The target was an iron-binding CDGSH-type zinc finger protein from Actinomycetota, possibly just one domain of it. The site was a patch of strands, loops and a short helix, and the binder was an antibody Fv. All structures and affinity changes here were computed rather than measured, so they may be mistaken.

Target sequence: MGDDTVEIHVRPNGSLKVYGPVRVLDVDGEPYDLEAHTKTDQGGVRIKLCRCGHSKTMPFCDESHVEVGFASEPRVGDAEP

Starting Fv: VH: QVQLVQSGAEVKKPGSSVKVSCKASGGTSGAYLISWVRQAPGQGLEWMGWIEPNEGDTNYAQKFQGRVIITADESSNTAYMELNSLKSEDTAVYYCAKIVWVLVDSSGRNHYELENIWGQGTMVTVSS VL: DIVLTQTPLSLPVSLGDQASISCRSSQSLVDSNGNNQLHWYLQKPGQSPKLLIYKASNRASGVPDRFSGSGSGTDFTLKISRVEAEDLGVYFCSQFSVGGDTTFGAGTKLELK

Predicted structure:
Amino acid sequence: MGDDTVEIHVRPNGSLKVYGPVRVLDVDGEPYDLEAHTKTDQGGVRIKLCRCGHSKTMPFCDESHVEVGFASEPRVGDAEP
Amino acid sequence: QVQLVQSGAEVKKPGSSVKVSCKASGGTSGAYLISWVRQAPGQGLEWMGWIEPNEGDTNYAQKFQGRVIITADESSNTAYMELNSLKSEDTAVYYCAKIVWVLVDSSGRNHYELENIWGQGTMVTVSS
Amino acid sequence: DIVLTQTPLSLPVSLGDQASISCRSSQSLVDSNGNNQLHWYLQKPGQSPKLLIYKASNRASGVPDRFSGSGSGTDFTLKISRVEAEDLGVYFCSQFSVGGDTTFGAGTKLELK
């Protein structure tokens, strides 16, 4: 088991923030160029994936969750099988 | 009823910094932005940048890149705008504005309306 | 950089007149969803700006129906069917979409003749 765990942080009412090295593949398995979608914040180098389904740059977050009034604050325990 | 209350007027020397606060009352359900806009005396509106407090992400106008820092404290519902290396041309009223899309249920059909509420403004005077 | 050009810059009126203010954008403001991301604000003397119209034609909550917005792409118009005293002030058009930059027009002062 390596120490290269990727963390995905579910933001309240917002995106999935992905910290750590990842590839994002389209429906045909082709990788996206992540350079334009990568920023650094307090948690480190990250990308943001859309959770609201309304991004104009899918699969990446473009803040459209604000314009659609996305409201979702899931917590451990809410996702029971 | 959402209200934005900004910190009081400030008089500053050139080369110093100012930090203006913007406190939202009443809280916000869902995602929103806090935008910062300034207005020099007798002039129009000039956008400085925004923050999405829940995400922590910012977007700065190119003119202010490197001089402005916008932050937020979710626990106190307060956003901050800091402008560094002040010059006399930075004399202006500084506004914060909240941008949120609110779900309105009318006639059995849901739709979203833009709620864009502005603070009262903070006068910052930069004089030698 | 998107430039918004408002005309006229000053619009003298009598109360009860119809008023019309134009905003022209250097680039199309239609987003990929077909929305025109052009908004109108009124700033009364000594007050903060207040939203009147969003996405070209939608009245904000509490805005009287004498205000209407129209236009698409690069050319937009704000109309006031019967000017009242409380309508006096400076009107700004603005472009923004969530995630993007914001730009304002220079303003149109609606004032009594």

Numbering runs sequentially along each chain, not by an antibody scheme. The target's strands presented the basic residues R11, K17, R46 and K48. Its helix carried S64, H65, V66 and E67, with K56, D62 and E63 in a loop before it and G69, F70 and A71 in a loop after it. Each variant was made from, and compared with, the best design up to that point, which I'll call the working design.

The first variant combined heavy-chain N54D and I99R, and predicted affinity decreased sharply. N54 in CDR-H2 had made a backbone hydrogen bond with target R11, while I99 in CDR-H3 had grazed target V66. The variant could not be placed reliably on the target, so its new contacts were unknown. Both mutations put charge where there had been none, but neither could be singled out.

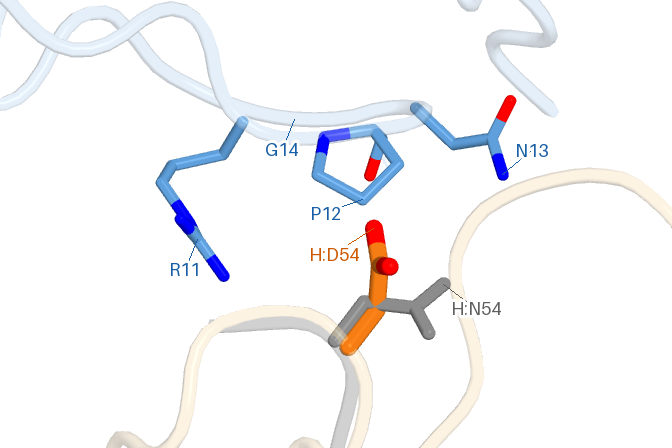
Heavy-chain N54D near target R11, P12, N13 and G14, overlaid on the earlier pose, with the old side chain gray, the new one orange and the target blue. Here and below, any dashes link polar atoms that lie close in one sampled model; a bond that most other predictions lack is treated as absent in the text.

Heavy-chain E52N with light-chain V98N was expected to reduce affinity greatly. E52 in CDR-H2 had hydrogen-bonded to target H65 and rested against H65 and V66, despite lying near the like-charged E63. V98 in CDR-L3 had packed against target E63, V66 and E67. No trustworthy complex emerged. Losing the acid beside the histidine or the nonpolar surface beside the valine could each have been responsible.

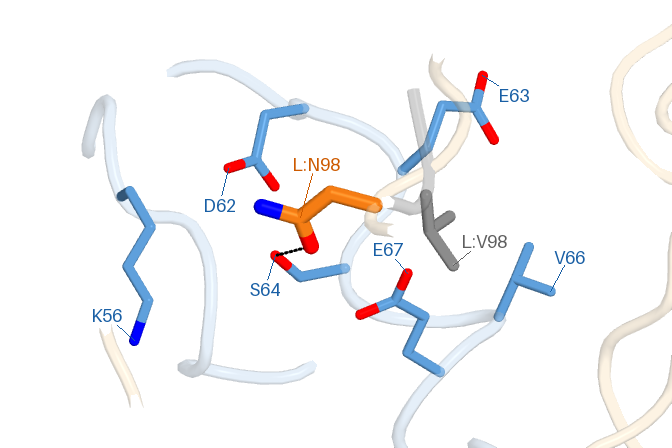
Light-chain V98N beside target E63, V66 and E67.

With heavy-chain E52D and Y112A, predicted affinity increased. The shorter D52 kept the hydrogen bond to target H65 and now packed against E63, still with like charges close together. Y112 in CDR-H3 had lain against target V68 and G69 and hydrogen-bonded to the V68 backbone, whereas alanine made no lasting contact. The gain thus came with a loss of contacts, perhaps because the tyrosine had hindered the fit elsewhere. Both mutations entered the working design.

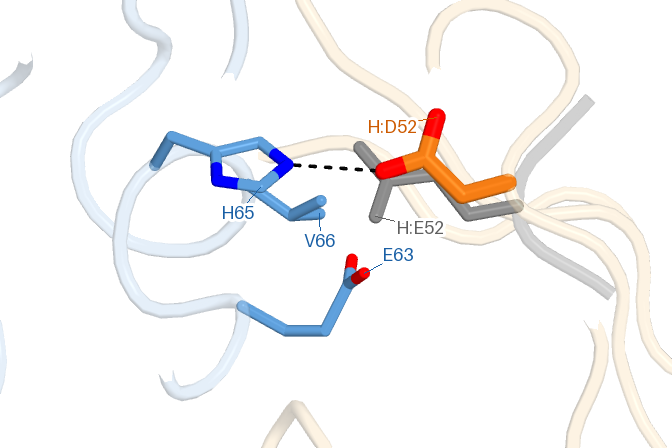
Heavy-chain E52D with target E63, H65 and V66.

Next came heavy-chain Y32P and light-chain S32P, which brought a large drop in predicted affinity. The original residues, in CDR-H1 and CDR-L1, had only brushed target V66 and K56, respectively, and the variant had no dependable binding mode. Proline restricts the backbone and removes its amide hydrogen, so a distorted loop seemed likelier than the loss of such light contacts.

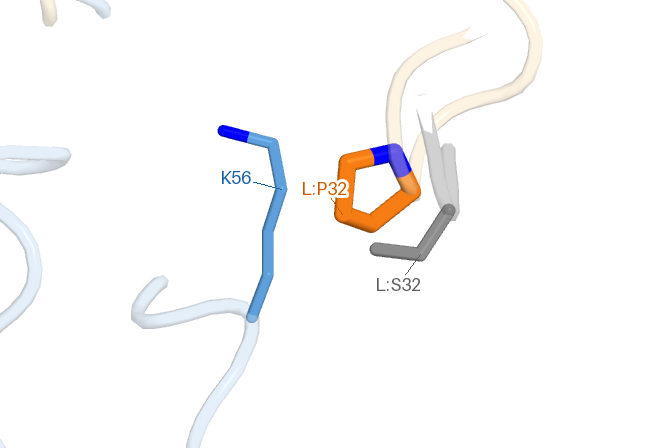
Light-chain S32P near target K56, superimposed on the earlier pose.

Light-chain N33E, Q37Y and G99Y together were expected to enhance affinity. In CDR-L3, G99 had only skimmed target D62 and E63, but tyrosine packed against K56 and D62 and hydrogen-bonded to S64. Its ring could cover the aliphatic parts of charged side chains while offering a polar hydroxyl. In CDR-L1, E33 lost the asparagine's faint contact with target K56, and Y37 traded a hydrogen bond to E67 for glancing contacts with K56 and E67. Light-chain D31 also gained a salt bridge to target K56 and was no longer close to the like-charged E67. Y99 looked the likeliest contributor, although this variant did not isolate it. All three mutations were carried forward.

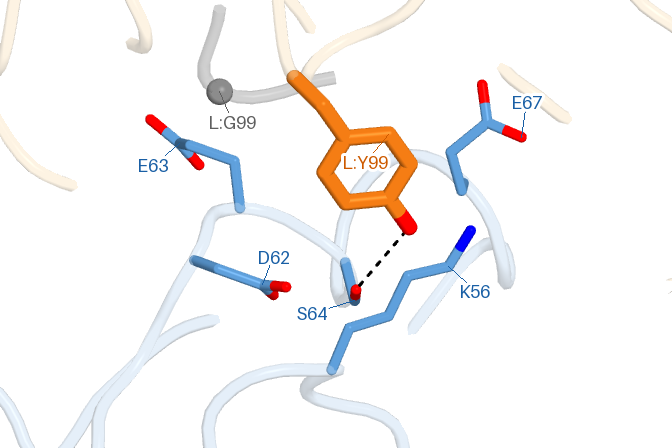
Light-chain G99Y among target K56, D62, E63 and S64.

For heavy-chain E55Q and W101K plus light-chain V98N, predicted affinity decreased steeply. Q55 in CDR-H2 kept the glutamate's hydrogen bonds to target S15 and K17 and added one to the P12 backbone, but lost the salt bridge to K48. In CDR-H3, W101 had packed against target V66 and E67, whereas lysine left V66 and formed a salt bridge and a hydrogen bond with E67. N98 also hydrogen-bonded to E67, staying against V66 but leaving E63. The new polar contacts apparently could not make up for the lost charge pair and nonpolar cover, though the cost could not be divided among the mutations.

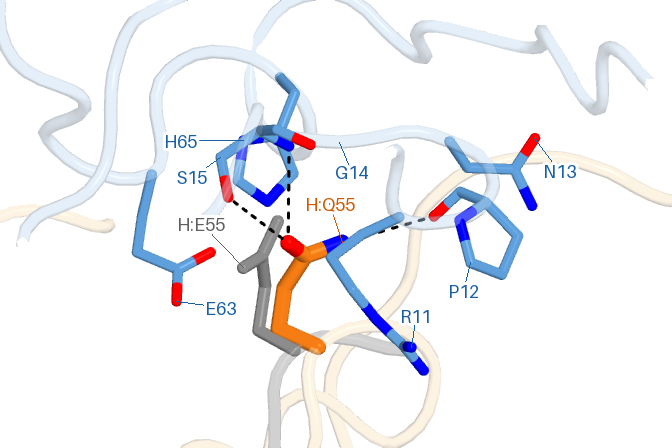
Heavy-chain E55Q next to target R11, P12, G14, S15 and H65.

Heavy-chain G30R on its own increased predicted affinity. This CDR-H1 glycine had been in marginal contact with target N13, F70 and A71. Arginine hydrogen-bonded to the backbone of G69 and packed against A71. A long side chain tipped with hydrogen-bond donors suits exposed backbone carbonyls, which probably explained the gain. R30 became part of the working design.

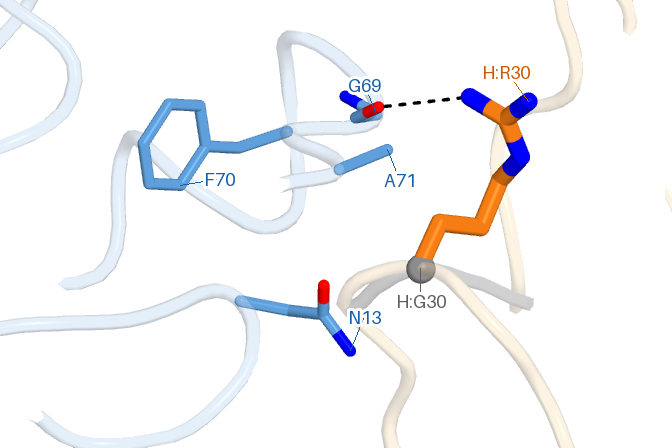
Heavy-chain G30R with target N13, G69, F70 and A71.

Heavy-chain I99Q was expected to reduce affinity substantially. Neither side chain at this CDR-H3 position made steady contact with the target. Elsewhere, heavy-chain N54 swapped a hydrogen bond to target N13 for one to the P12 backbone, and light-chain V98 picked up contact with E67. These shifts did not explain so large a loss. Since the earlier I99R variant had also fared badly, the isoleucine may have supported the loop from within.

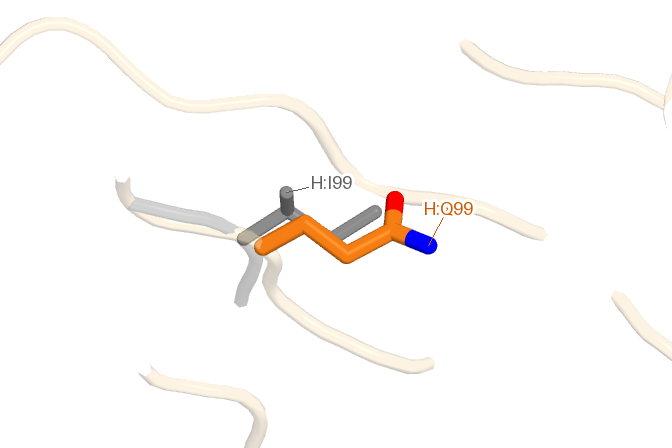
Heavy-chain I99Q, with no target residue near enough to be drawn.

Restoring the CDR-H3 tyrosine with heavy-chain A112Y decreased predicted affinity. Alanine had stayed clear of the target, while tyrosine packed against V68 without its original backbone hydrogen bond. The contact itself did not account for the decline, but the result suggested that Y112A had contributed to the earlier gain alongside E52D.

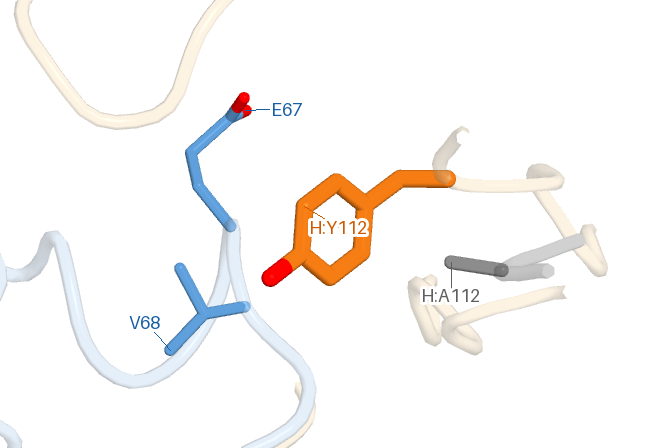
Heavy-chain A112Y near target E67 and V68.

When heavy-chain A112Y was joined by heavy-chain N116V and light-chain F96Q, predicted affinity fell a long way. None of the replaced residues had been in steady contact with the target, and the variant yielded no convincing complex. The loss exceeded that from A112Y alone, so N116V in CDR-H3, F96Q in CDR-L3 or both may have disturbed the antibody's own loop packing.

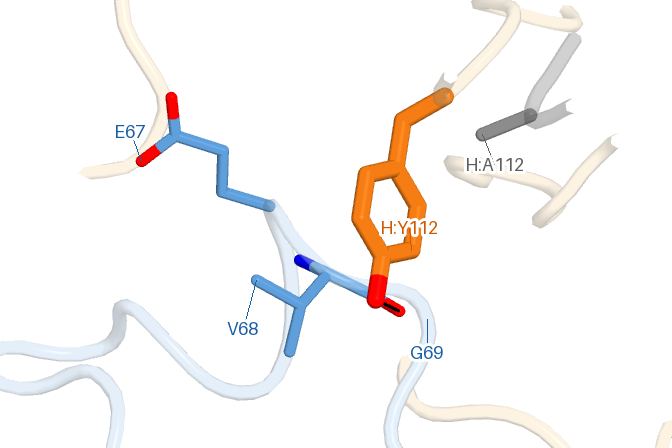
Heavy-chain A112Y beside target E67, V68 and G69.

Light-chain Y37G with Y99Q was expected to weaken binding considerably. Glycine gave up the slight contact of Y37 with target E67. Q99 still lay against target D62 and hydrogen-bonded to its backbone, but no longer reached K56 or S64. Salt bridges from heavy-chain D57 to target K17 and from light-chain K55 to target E67 also disappeared, suggesting that the disturbance had spread across both chains.

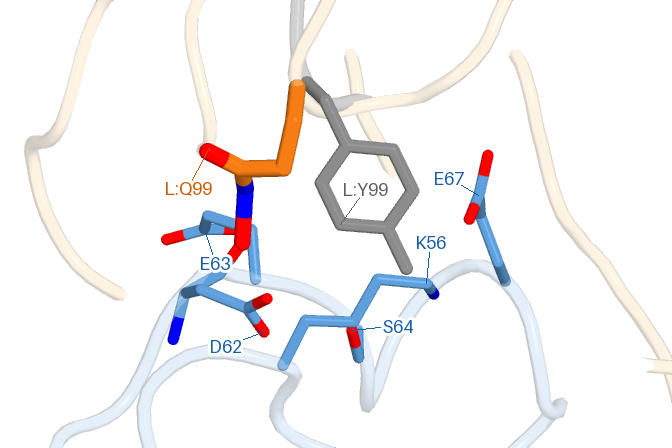
Light-chain Y99Q with target K56, D62, E63 and S64.

A large decrease in predicted affinity followed heavy-chain R30L. Arginine had hydrogen-bonded to target G69 and packed against A71, whereas the leucine variant could not be positioned with any certainty. A leucine side chain cannot donate that bond, but neither could the glycine that had been tolerated here. Its branched, nonpolar bulk may therefore also have fitted poorly at this polar edge.

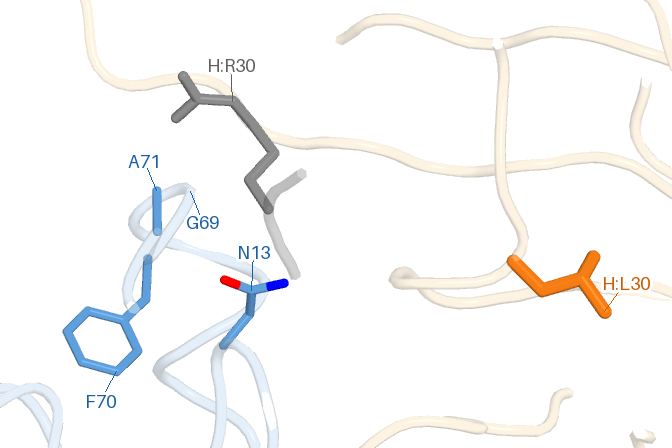
Heavy-chain R30L by target N13, G69, F70 and A71, overlaid on the earlier pose.

At the neighboring CDR-H1 position, heavy-chain S29M was expected to reduce affinity greatly. Serine had lightly touched target N13, A71 and E73, and the variant gave no reliable structure for the complex. Those faint contacts explained little, though methionine may have been too large or too nonpolar for the spot.

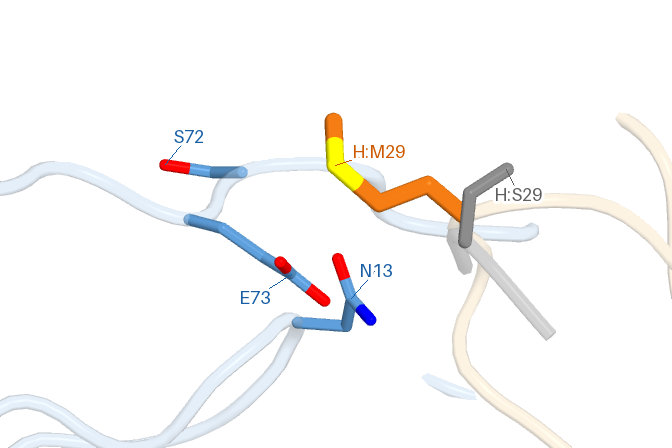
Heavy-chain S29M near target N13, S72 and E73.

Heavy-chain A31S and N54Y with light-chain Y99I sharply decreased predicted affinity. A31 in CDR-H1 had nestled against target N13, H65 and V66, with a backbone-to-backbone hydrogen bond to F70. Serine kept only the V66 packing and bonded to the N13 backbone instead. Y54 retained the backbone bond with target R11 but lost the asparagine's P12 packing and N13 hydrogen bond, and I99 touched only D62. Heavy-chain R30 also let go of target G69 and A71, and heavy-chain D52 lost its bond to H65. The fit seemed to have loosened broadly, despite a few new contacts, and no single mutation could be blamed.

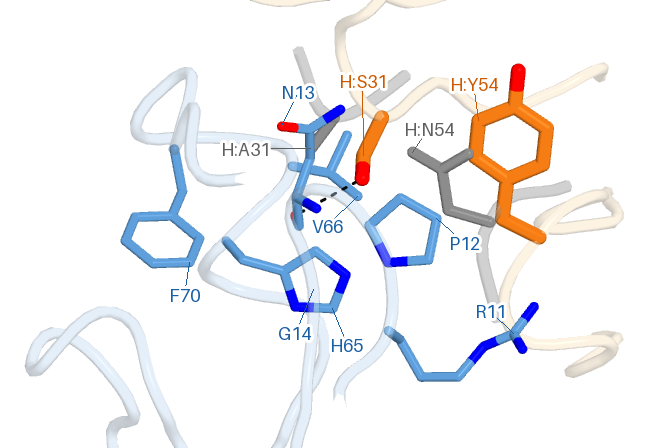
Heavy-chain A31S and N54Y with target R11, P12, N13, H65, V66 and F70.

Predicted affinity was far lower with heavy-chain Y32S and D52A. S32 grazed target V66 much as tyrosine had. A52 could not make the aspartate's hydrogen bond to target H65 and only just reached E63, while heavy-chain A31 lost its packing against N13, H65 and V66. Removing the like charge near E63 was evidently not enough to offset this. The H65 bond, support for CDR-H1 from Y32, or both may have mattered more.

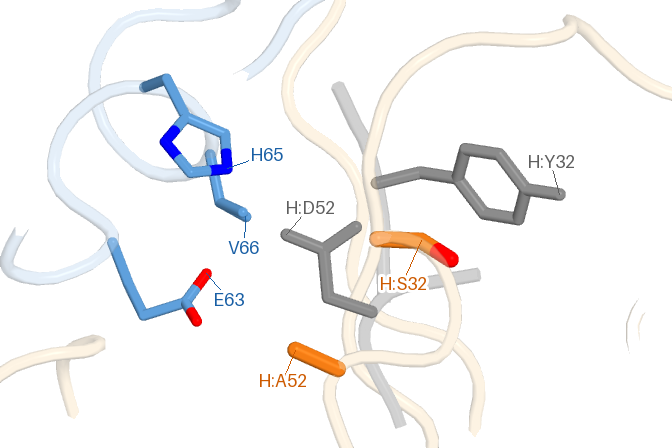
Heavy-chain D52A and Y32S beside target E63, H65 and V66.

Light-chain Y99N alone was expected to reduce affinity markedly. Asparagine hydrogen-bonded to the backbone of target D62 but lost the tyrosine's packing against K56 and D62 and its bond to S64. New contacts from light-chain Y37 and V98 to target E67 did not compensate. This isolated the tyrosine's value and, consistent with the glycine, glutamine and isoleucine versions, suggested that the position benefited from both a broad ring and a far-reaching hydroxyl.

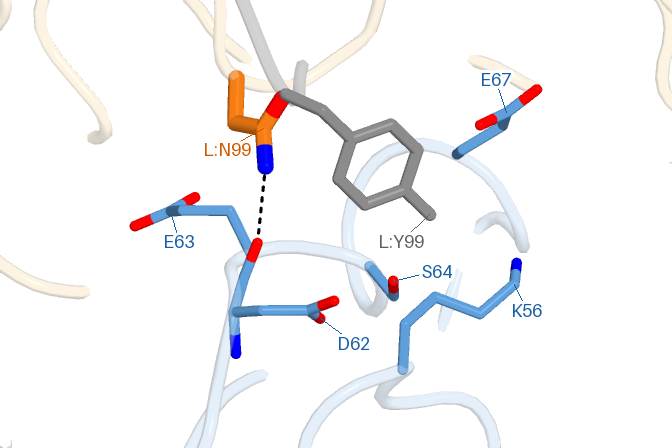
Light-chain Y99N among target K56, D62, E63 and S64.

The best design overall carried heavy-chain G30R, E52D and Y112A with light-chain N33E, Q37Y and G99Y. Its predicted affinity was far higher than that of the starting Fv, and its interface was modelled with confidence.

Final Fv: VH: QVQLVQSGAEVKKPGSSVKVSCKASGGTSRAYLISWVRQAPGQGLEWMGWIDPNEGDTNYAQKFQGRVIITADESSNTAYMELNSLKSEDTAVYYCAKIVWVLVDSSGRNHAELENIWGQGTMVTVSS VL: DIVLTQTPLSLPVSLGDQASISCRSSQSLVDSEGNNYLHWYLQKPGQSPKLLIYKASNRASGVPDRFSGSGSGTDFTLKISRVEAEDLGVYFCSQFSVYGDTTFGAGTKLELK

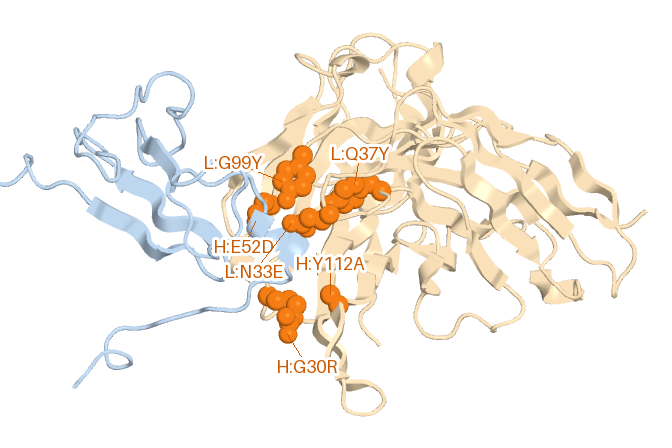
The whole final complex, with the target pale blue, the binder pale orange and side chains that differ from the start shown as orange spheres.

Taken together, the predictions favored acids facing the target's basic strands: heavy-chain E55 against K48, D57 against K17, R46 and K48, and framework E74 against R11. Around target V66 they favored nonpolar cover from heavy-chain A31, L33 and W101 and light-chain V98. Nearby, heavy-chain W50 lay against target E63, heavy-chain D52 hydrogen-bonded to H65, and light-chain K55 paired with E67. Many of these residues were changed only in combination or not at all, so their individual worth remained uncertain.

The clearest preferences were for tyrosine at light-chain 99 to span target K56, D62 and S64, arginine at heavy-chain 30 to reach the G69 backbone, alanine over tyrosine at heavy-chain 112, and isoleucine at heavy-chain 99. The predictions argued against nonpolar bulk at heavy-chain 29 and 30 and, less directly, against prolines at position 32 of the two chains, replacing heavy-chain N54 beside target P12 and N13, and trading nonpolar packing around V66 for extra polar contacts.